# Side-chain chemistry at a minibinder interface with YjhB

A surface built from strands and charged loops poses a chemical problem for a binder: polar groups that give up water need suitable partners, while neighbouring nonpolar groups need a close fit. The chosen site on YjhB, a NUDIX-family ADP-ribose pyrophosphatase from *Asanoa*, is such a surface, mixing acids and arginines with aromatic rings. The structures here are predicted, and every verdict on binding is computed from them rather than measured.

Target sequence: MTEFRPRRAARVLLVDDGERVLLFHGVDPARPAHDYWFTPGGGLSSGEAPAAGAVRELAEETGLVRGVADLGEPVFQETTEFPFDGVWYRQQQEFFLLRVPTWVVDTTGFDQVEQESITEHRWWSIEELERTKERYYPDVLTAVLRRVLGKD

Starting binder, 89 residues: SPGGYSEPFTKEEVQDIIRTYDDYFLGSEGDKLSPAERRRVYRRIYNRIMSFLGGYDAGLEKPELFTKEEIDRLREASRLLAKYLGIKQ

The predicted pose of the binder on its target:
């Protein structure tokens, strides 16, 4: 019987003035055929509030410094099960919306895992995401974005 | 950080795992690597197997795509690689 490691995570829908969302492109080293785009964010430390983890991860992964007061309530949450580097997780994650002016992403804060698994980043429009054949997550990303940006 | 999502493995992905194990661990391709490179490759193969088997055992894969022989080979491969790598199972 496979035991999934419980994990909590916080993610950010980082949306610029052009209503494009920032995604990173990555691959699980144990599954090289499964590359995908995903939002900034990551795992929470024990006892860390989701909003606190979101701003911490955002600073680490993009260089953008914000406070928890800049985030509202989560706009989306889910539980997922997935393997990464041979280990299976059951992750509860919350997504926060943050709007920013044009930002030049600074990836010098990536940790070891991110350095080995993230290959690029890109600002995507909703229309680009709806047309792409590339794999991105969450599957409902464009629906969530349309809702929070008032375009549904 | 990456992670957070999964899709079922394809037959082609699993066959590639088996082929890579056969070529590198059982065959001679691993002998062409430095000791450090060999361990990294073997660990990667192990992690690929565990990513598949973990999902398979949890009912997250399409069992009709895979023969009993393929599953048995992957379980044996994971055991032998774990032994080589010093991983407790």
């Amino acid at each position: 019987m496979t035991e999934f490691r419980p994990r909590r995570a916080a993610r950010v829908l980082l949306v610029d003035d052009g209503e494009r969302v920032l995604l990173f492109h990555g691959v699980d080293p144990a599954r090289p055929a499964h590359d995908y785009w995903f939002t900034p964010g990551g795992g929470l430390s024990s006892g860390e509030a989701p909003a606190a983890g979101a701003v911490r991860e955002l600073a680490e992964e993009t260089g953008l410094v914000r406070g928890v007061a800049d985030l509202g309530e989560p706009v989306f949450q889910e539980t997922t099960e997935f393997p990464f580097d041979g280990v299976w997780y059951r992750q509860q994650q919350e997504f926060f919306l943050l709007r920013v002016p044009t930002w030049v992403v600074d990836t010098t804060g990536f940790d070891q895992v991110e350095q080995e698994s993230i290959t690029e980043h890109r600002w995507w429009s909703i229309e680009e995401l709806e047309r792409t054949k590339e794999r991105y997550y969450p599957d409902v990303l464009t629906a969530v974005l349309r809702r929070v940006l008032g375009k549904d | 950080s990456p992670g957070g999502y999964s899709e079922p493995f394809t037959k082609e992905e699993v066959q590639d795992i088996i082929r890579t194990y056969d070529d590198y661990f059982l065959g001679s391709e691993g002998d062409k690597l430095s000791p450090a490179e060999r361990r990294r490759v073997y660990r990667r193969i192990y992690n690929r197997i565990m990513s598949f088997l973990g999902g398979y055992d949890a009912g997250l894969e399409k069992p009709e795509l895979f023969t009993k022989e393929e599953i048995d080979r992957l379980r044996e491969a994971s055991r032998l690689l774990a032994k080589y790598l010093g991983i407790k199972q």

Each mutant is built on the best design so far, the working design, and compared with it. Substitutions always refer to the binder.

## The N-terminal loop and helix 1

The first mutant is S1R + G4A + Y5L + F9W. The backbone of binder S1 hydrogen-bonds to target R11, G41, E61 and E114, and that of G4 to target T80. Binder Y5 bonds to target E78 and Q93, while F9 lies against target R31. The mutant comes out far behind in the prediction, with no reliable placement on the target. Losing the tyrosine's bonds or crowding the loop could each be responsible.

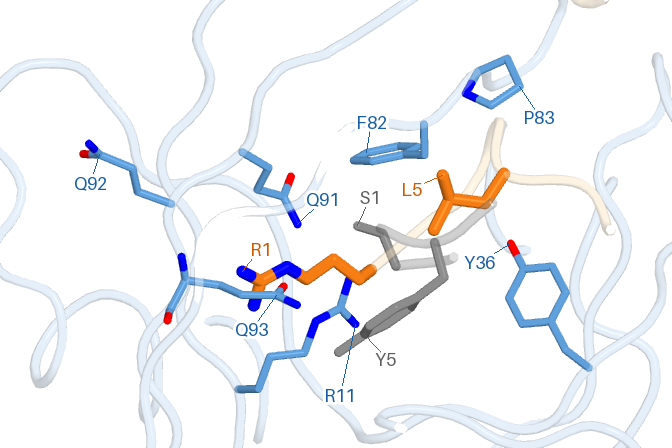
S1R and Y5L laid onto the earlier pose near target R11, Y36, F82 and Q93, with old side chains gray, new ones orange and target residues blue. Throughout, dashed lines are the polar contacts of just the one model drawn; the text counts only contacts that most of the models share.

S1G alone removes the side chain from a residue that bonds through its backbone. The prediction puts it about level, and the working design stays. Glycine retains the bonds to target G41 and E61 but loses those to R11 and E114, suggesting that neither these nor the serine hydroxyl contributes much.

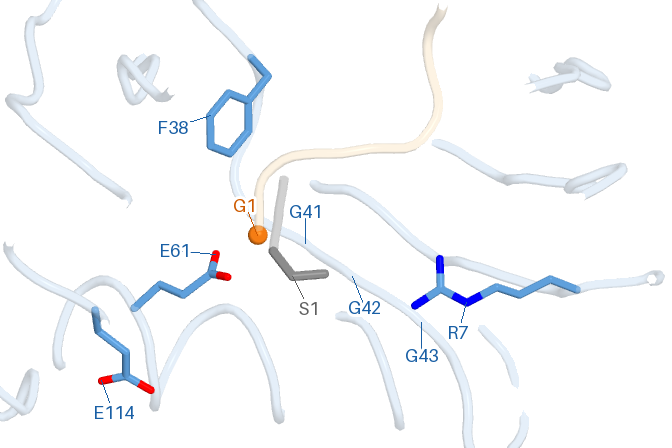
S1G beside target G41, E61 and E114.

In E7W + E13I + R48V + S51R, both glutamates being replaced form salt bridges, binder E7 with target R135 and E13 with target R31. Binder R48 touches target A30, and S51 sits against target P83, G86 and W88. This combination falls far behind, and its position is uncertain. Removing acids that face arginines is a plausible cost, though it cannot be separated from the other changes.

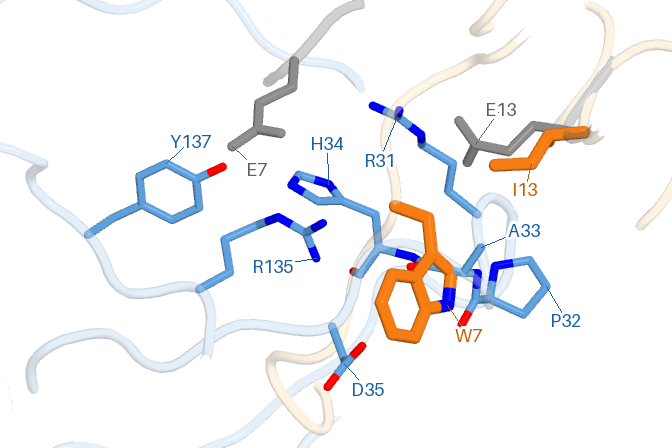
E7W and E13I laid onto the earlier pose near target R31, A33, R135 and Y137.

## Helix 3 and the target's loops

S6T + E7N + M50R + S51R alters binder S6, which rests on target F82, the bridging E7, and M50 and S51, which meet target G86. It too comes out far behind, without a dependable model of the complex. Adjacent arginines may be too bulky here, but neither is tested alone.

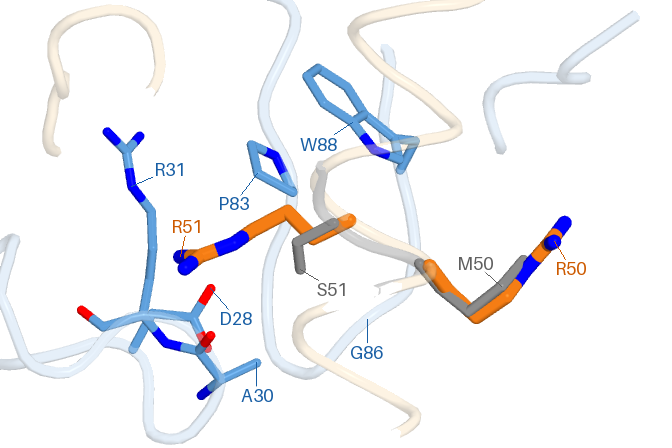
M50R and S51R laid onto the earlier pose near target P83, G86 and W88.

S51L isolates the serine, which touches target P83, bonds to the backbone of target G86 and uses its own backbone to bond to target W88. The prediction places this mutant far behind and yields no trustworthy arrangement. Leucine is larger and has no hydroxyl, so the likely explanation is a tight, partly polar space. That would also fit both S51R mutants.

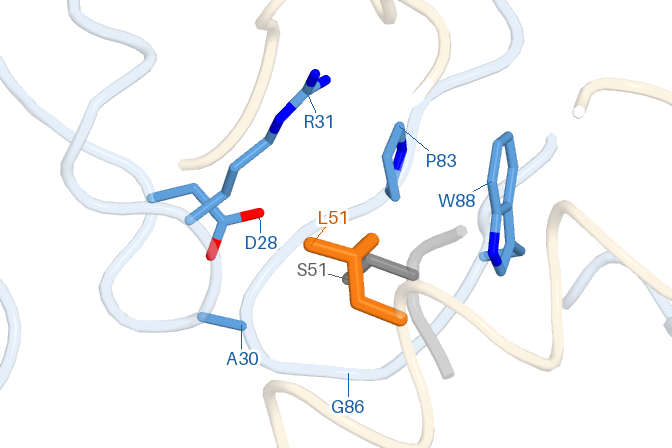
S51L among target A30, P83, G86 and W88.

E13K reverses the charge of the helix 1 residue that pairs with target R31 and touches A33. The result is far behind the working design, with no convincing docked structure. Lysine probably turns attraction to the arginine into repulsion.

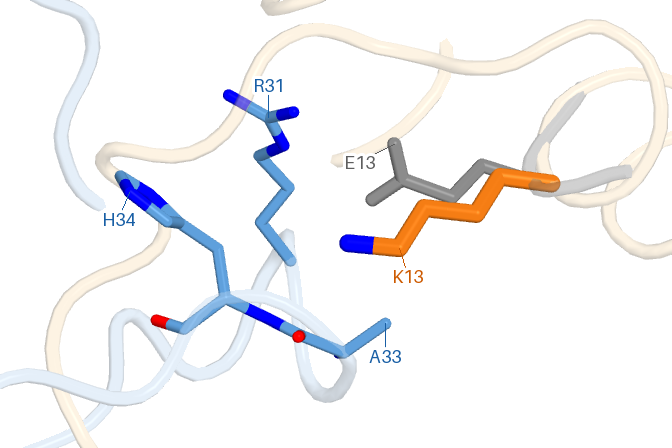
E13K laid onto the earlier pose beside target R31, A33 and H34.

## Position 60 and the rest of the contact face

L60Y replaces a binder loop leucine that lies against target F4 and W88. This mutant comes out ahead in the prediction and becomes the working design. Tyrosine keeps both contacts, and also touches and hydrogen-bonds to target E81. A ring tipped with a hydroxyl appears well suited to an aromatic patch bordered by an acid.

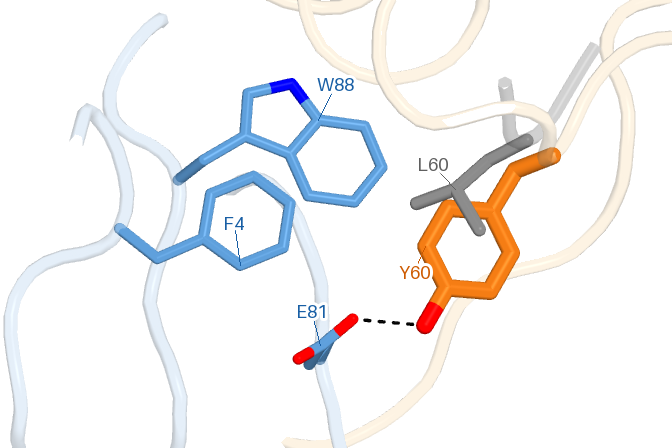
L60Y with target F4, E81 and W88.

G3L + P8Y + R48Q + Y60N changes that tyrosine, the R48 contact with target A30, and two residues that bond through their backbones: binder G3 to target R11 and Y36, and P8 to target R31. It finishes far behind. Binder L3 gains contacts with target R7, F82 and F84 but loses the Y36 bond, and N60 scarcely reaches its patch. Either loss could matter, as could altered loop geometry.

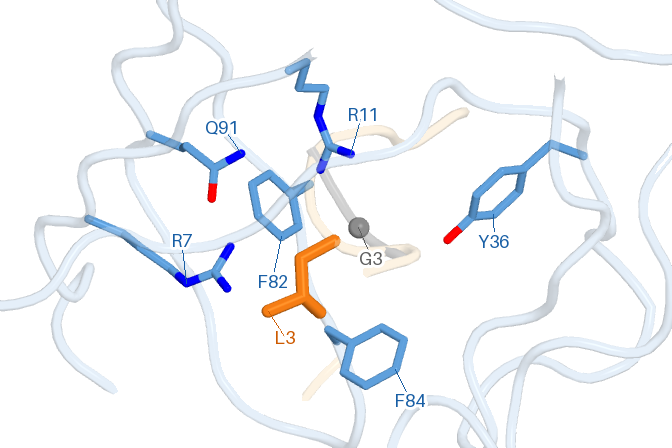
G3L near target R7, R11, Y36, F82 and F84.

Next comes P2R + N47Y + M50G + S51W. Binder P2 rests on target F38 and F84, N47 bonds to the side chain and backbone of target D85, and M50 and S51 adjoin target G86. Far behind in the prediction, the mutant has no well-defined binding position. Tryptophan at 51 fits the suspected crowding, although the accompanying substitutions may contribute.

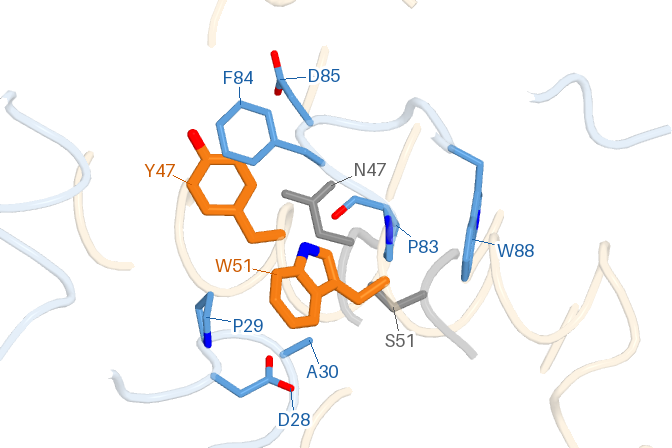
S51W and N47Y near target A30, P83, D85 and W88.

R48N shortens and neutralizes the binder side chain touching target A30. It comes out behind. Asparagine keeps that contact and adds a hydrogen bond to the backbone of A30, so the contacts do not explain the decline.

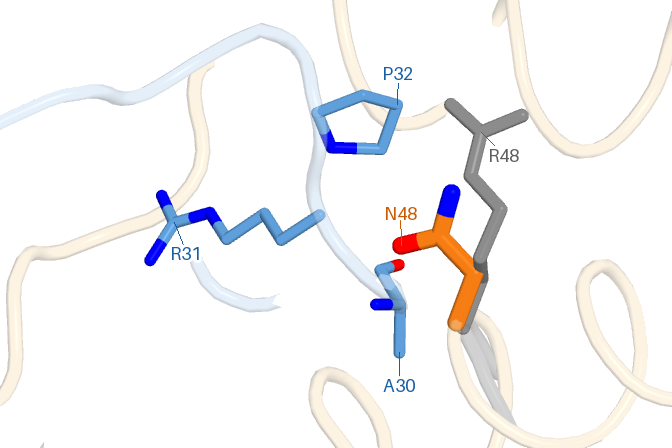
R48N beside target A30, R31 and P32.

E7N removes the binder charge paired with target R135, at a residue that also bonds to target Y137 and R31 and touches H34. The prediction puts it behind as well. The R31 and H34 contacts survive, but the links to R135 and Y137 disappear, probably because the shorter amide cannot reach them in this pose.

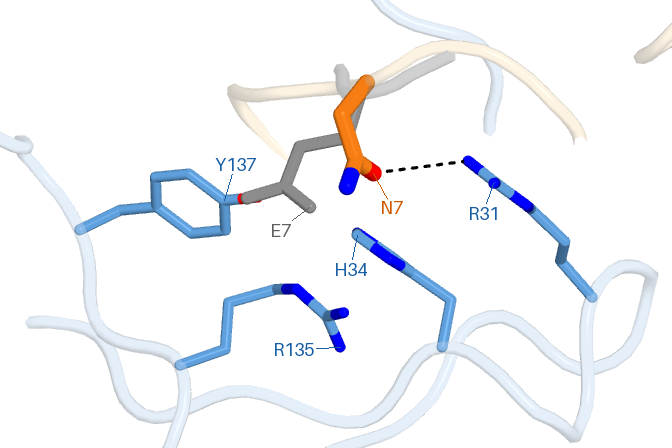
E7N among target R31, H34, R135 and Y137.

S1G + G55A + A58S + Y60K combines the terminal change with three around the aromatic patch. There binder G55 grazes target W88, A58 touches target F4, and Y60 meets both while bonding to target E81. The mutant comes out roughly level and is not carried forward. Binder A55 now rests on target W88, and K60 keeps the patch contacts while forming a salt bridge with target E81, but binder E7 loses its bridge to target R135. Gains and losses may cancel.

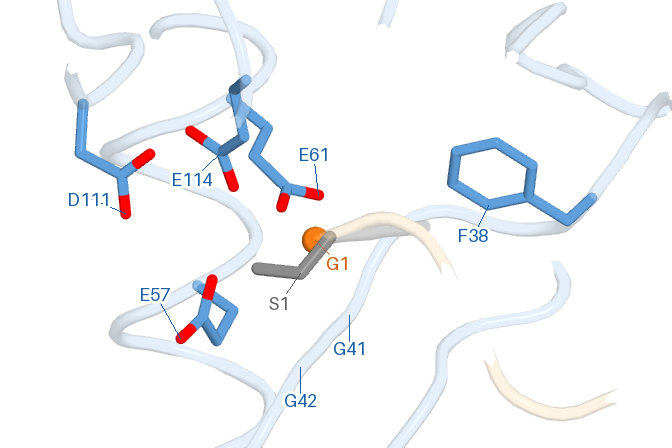
S1G near target G41, E61 and E114.

## Around target R31 and the neighbouring strands

S1V + E7N + F9Y + R48N changes the backbone-bonded terminus, the acid facing target R135, the ring against target R31 and the arginine beside target A30. Together these come out ahead in the prediction, and all four enter the working design.

The binder shifts on the target. Its V1 makes no lasting contact, and its G3, G4 and Y5 lose bonds to target Y36, T80 and E78, respectively, while Y5 gains contact with target F82 and W88. Binder N7 now bonds to target H34 and R135, Y9 stays against target R31, and N48 reaches both A30 and R31 of the target. E7N and R48N each fell behind alone, so their value seems to depend on context, perhaps on the new pose. No single substitution can take the credit.

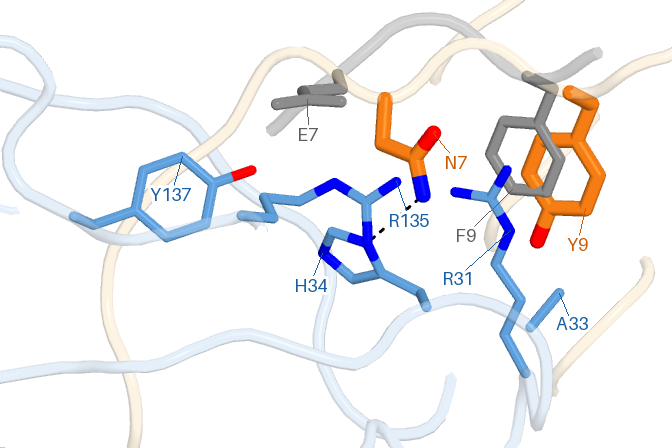
E7N and F9Y near target R31, H34 and R135.

In S6N + F25W + S51T + A58S, binder S6 only brushes target Y137, F25 has no steady partner on the target, S51 bonds to target G86 and W88, and A58 touches target F4. This mutant also moves ahead, and becomes the working design. Binder T51 gives up the G86 bond but keeps the W88 bond and rests on target P83, suggesting room for an added methyl group. Binder N6, W25 and S58 make much the same contacts as their predecessors. Elsewhere, binder N7 and G54 gain bonds to target A33 and T2, while N48 loses its bond to target A30. The source of the improvement remains unresolved.

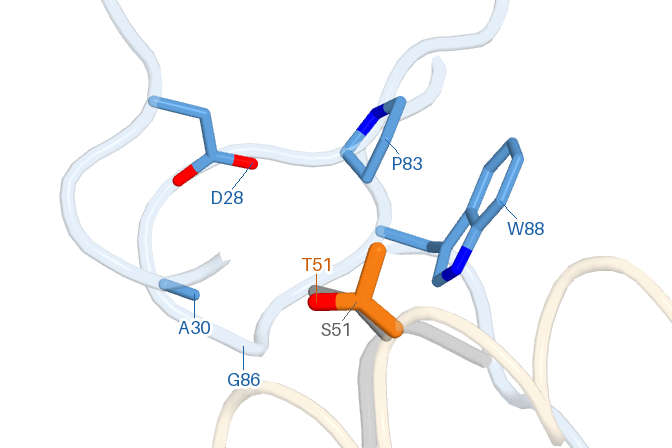
S51T among target A30, P83, G86 and W88.

V1S + Y9F + W25F + Y60L restores four starting residues. Binder V1 and W25 lack stable target contacts, whereas Y9 lies on target R31 and Y60 meets target E81 and W88. The reversion comes out behind. Binder S1 finds target R7 and F82, and F9 still touches target R31, but L60 loses target E81. That loss is a likely contributor, given the earlier result for L60Y alone.

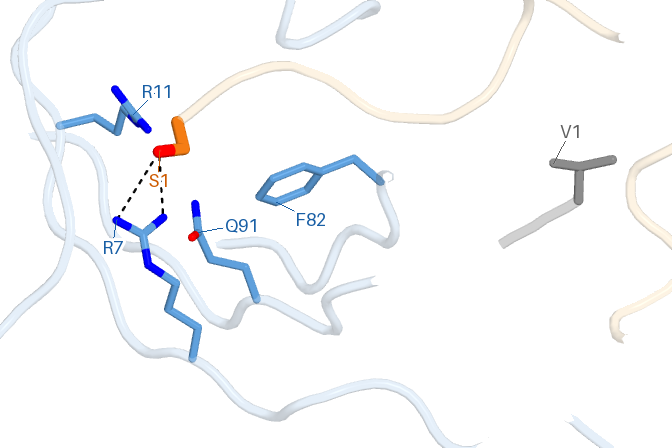
V1S near target R7, R11 and F82, with the old binder laid onto the new pose.

Y9A removes the binder ring that lies against target R31. The prediction leaves it far behind. Alanine hardly reaches the arginine, the pose moves, and binder Y5, N7 and N48 lose contacts with target H34, A33 and A30, respectively, although other contacts form. The ring probably steadies this region by offering a broad face to the arginine.

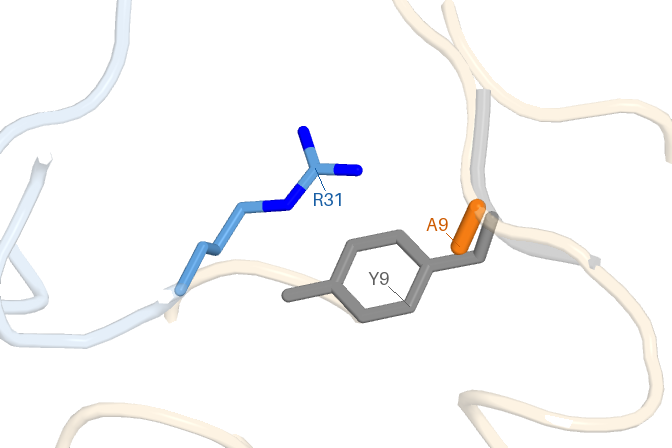
Y9A beside target R31.

Y9R + N47Y + S58P + Y60E replaces that same ring, the asparagine bonded to target D85, the serine touching target F4 and the tyrosine bonded to target E81. It lands far behind, and the complex cannot be modelled with confidence. Like charges would meet at target R31 and E81, and proline could disturb helix 3, but these effects cannot be told apart.

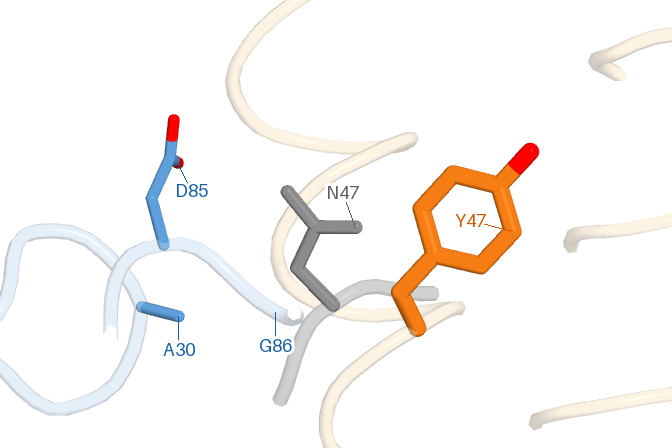
N47Y near target A30, D85 and G86.

Y9E puts an acid in place of the ring against target R31. This mutant comes out far behind in the prediction. Binder E9 does form a salt bridge with the arginine, but binder E13 loses its own, and Y5 and N7 lose contacts with target H34 and A33. The new acid appears to compete with the existing one while sacrificing the ring's surface.

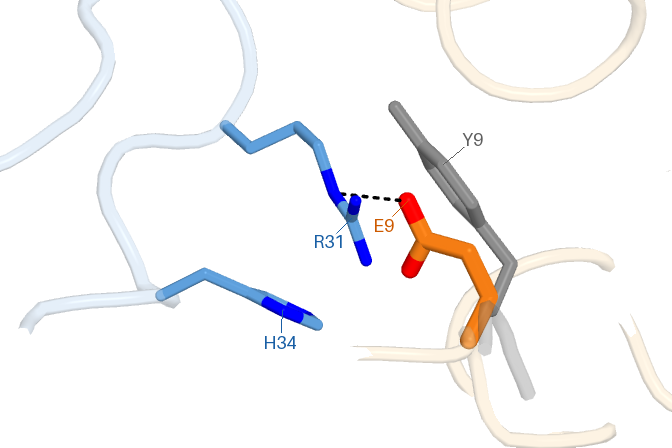
Y9E beside target R31 and H34.

## What the site asks of a binder

The best design overall carries S1V + S6N + E7N + F9Y + F25W + R48N + S51T + A58S + L60Y. It comes out far ahead of the start in the prediction, with a confidently modelled interface.

Final binder: VPGGYNNPYTKEEVQDIIRTYDDYWLGSEGDKLSPAERRRVYRRIYNNIMTFLGGYDSGYEKPELFTKEEIDRLREASRLLAKYLGIKQ

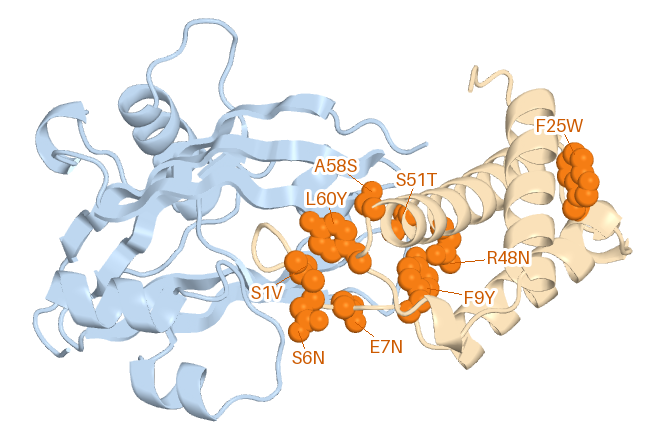
The final complex, with the target pale blue, the binder pale orange and side chains that differ from the start as orange spheres.

At target R31, the predictions favor a division of labour: an aromatic ring at binder position 9 and an acid at 13. Near target P83 and W88, they favor a small hydroxyl-bearing residue at 51. At 60 they favor tyrosine, which touches target W88 and bonds to E81, with lysine a possible alternative seen only in combination.

The final model also uses binder N7 to bond to target R31, A33, H34 and R135, N47 to bond to target D85, and Y5 to meet target R31, H34, P83 and W88. The backbones of binder G3 and G54 bond to target T80 and T2. These are contacts worth preserving, though their separate contributions are unknown.

The predictions argue against bulk at 51, positive charge at 13, and alanine or glutamate at 9. They favor asparagine at 7 and 48 only alongside the accompanying substitutions, and an added hydrogen bond or salt bridge does not by itself bring better predicted binding.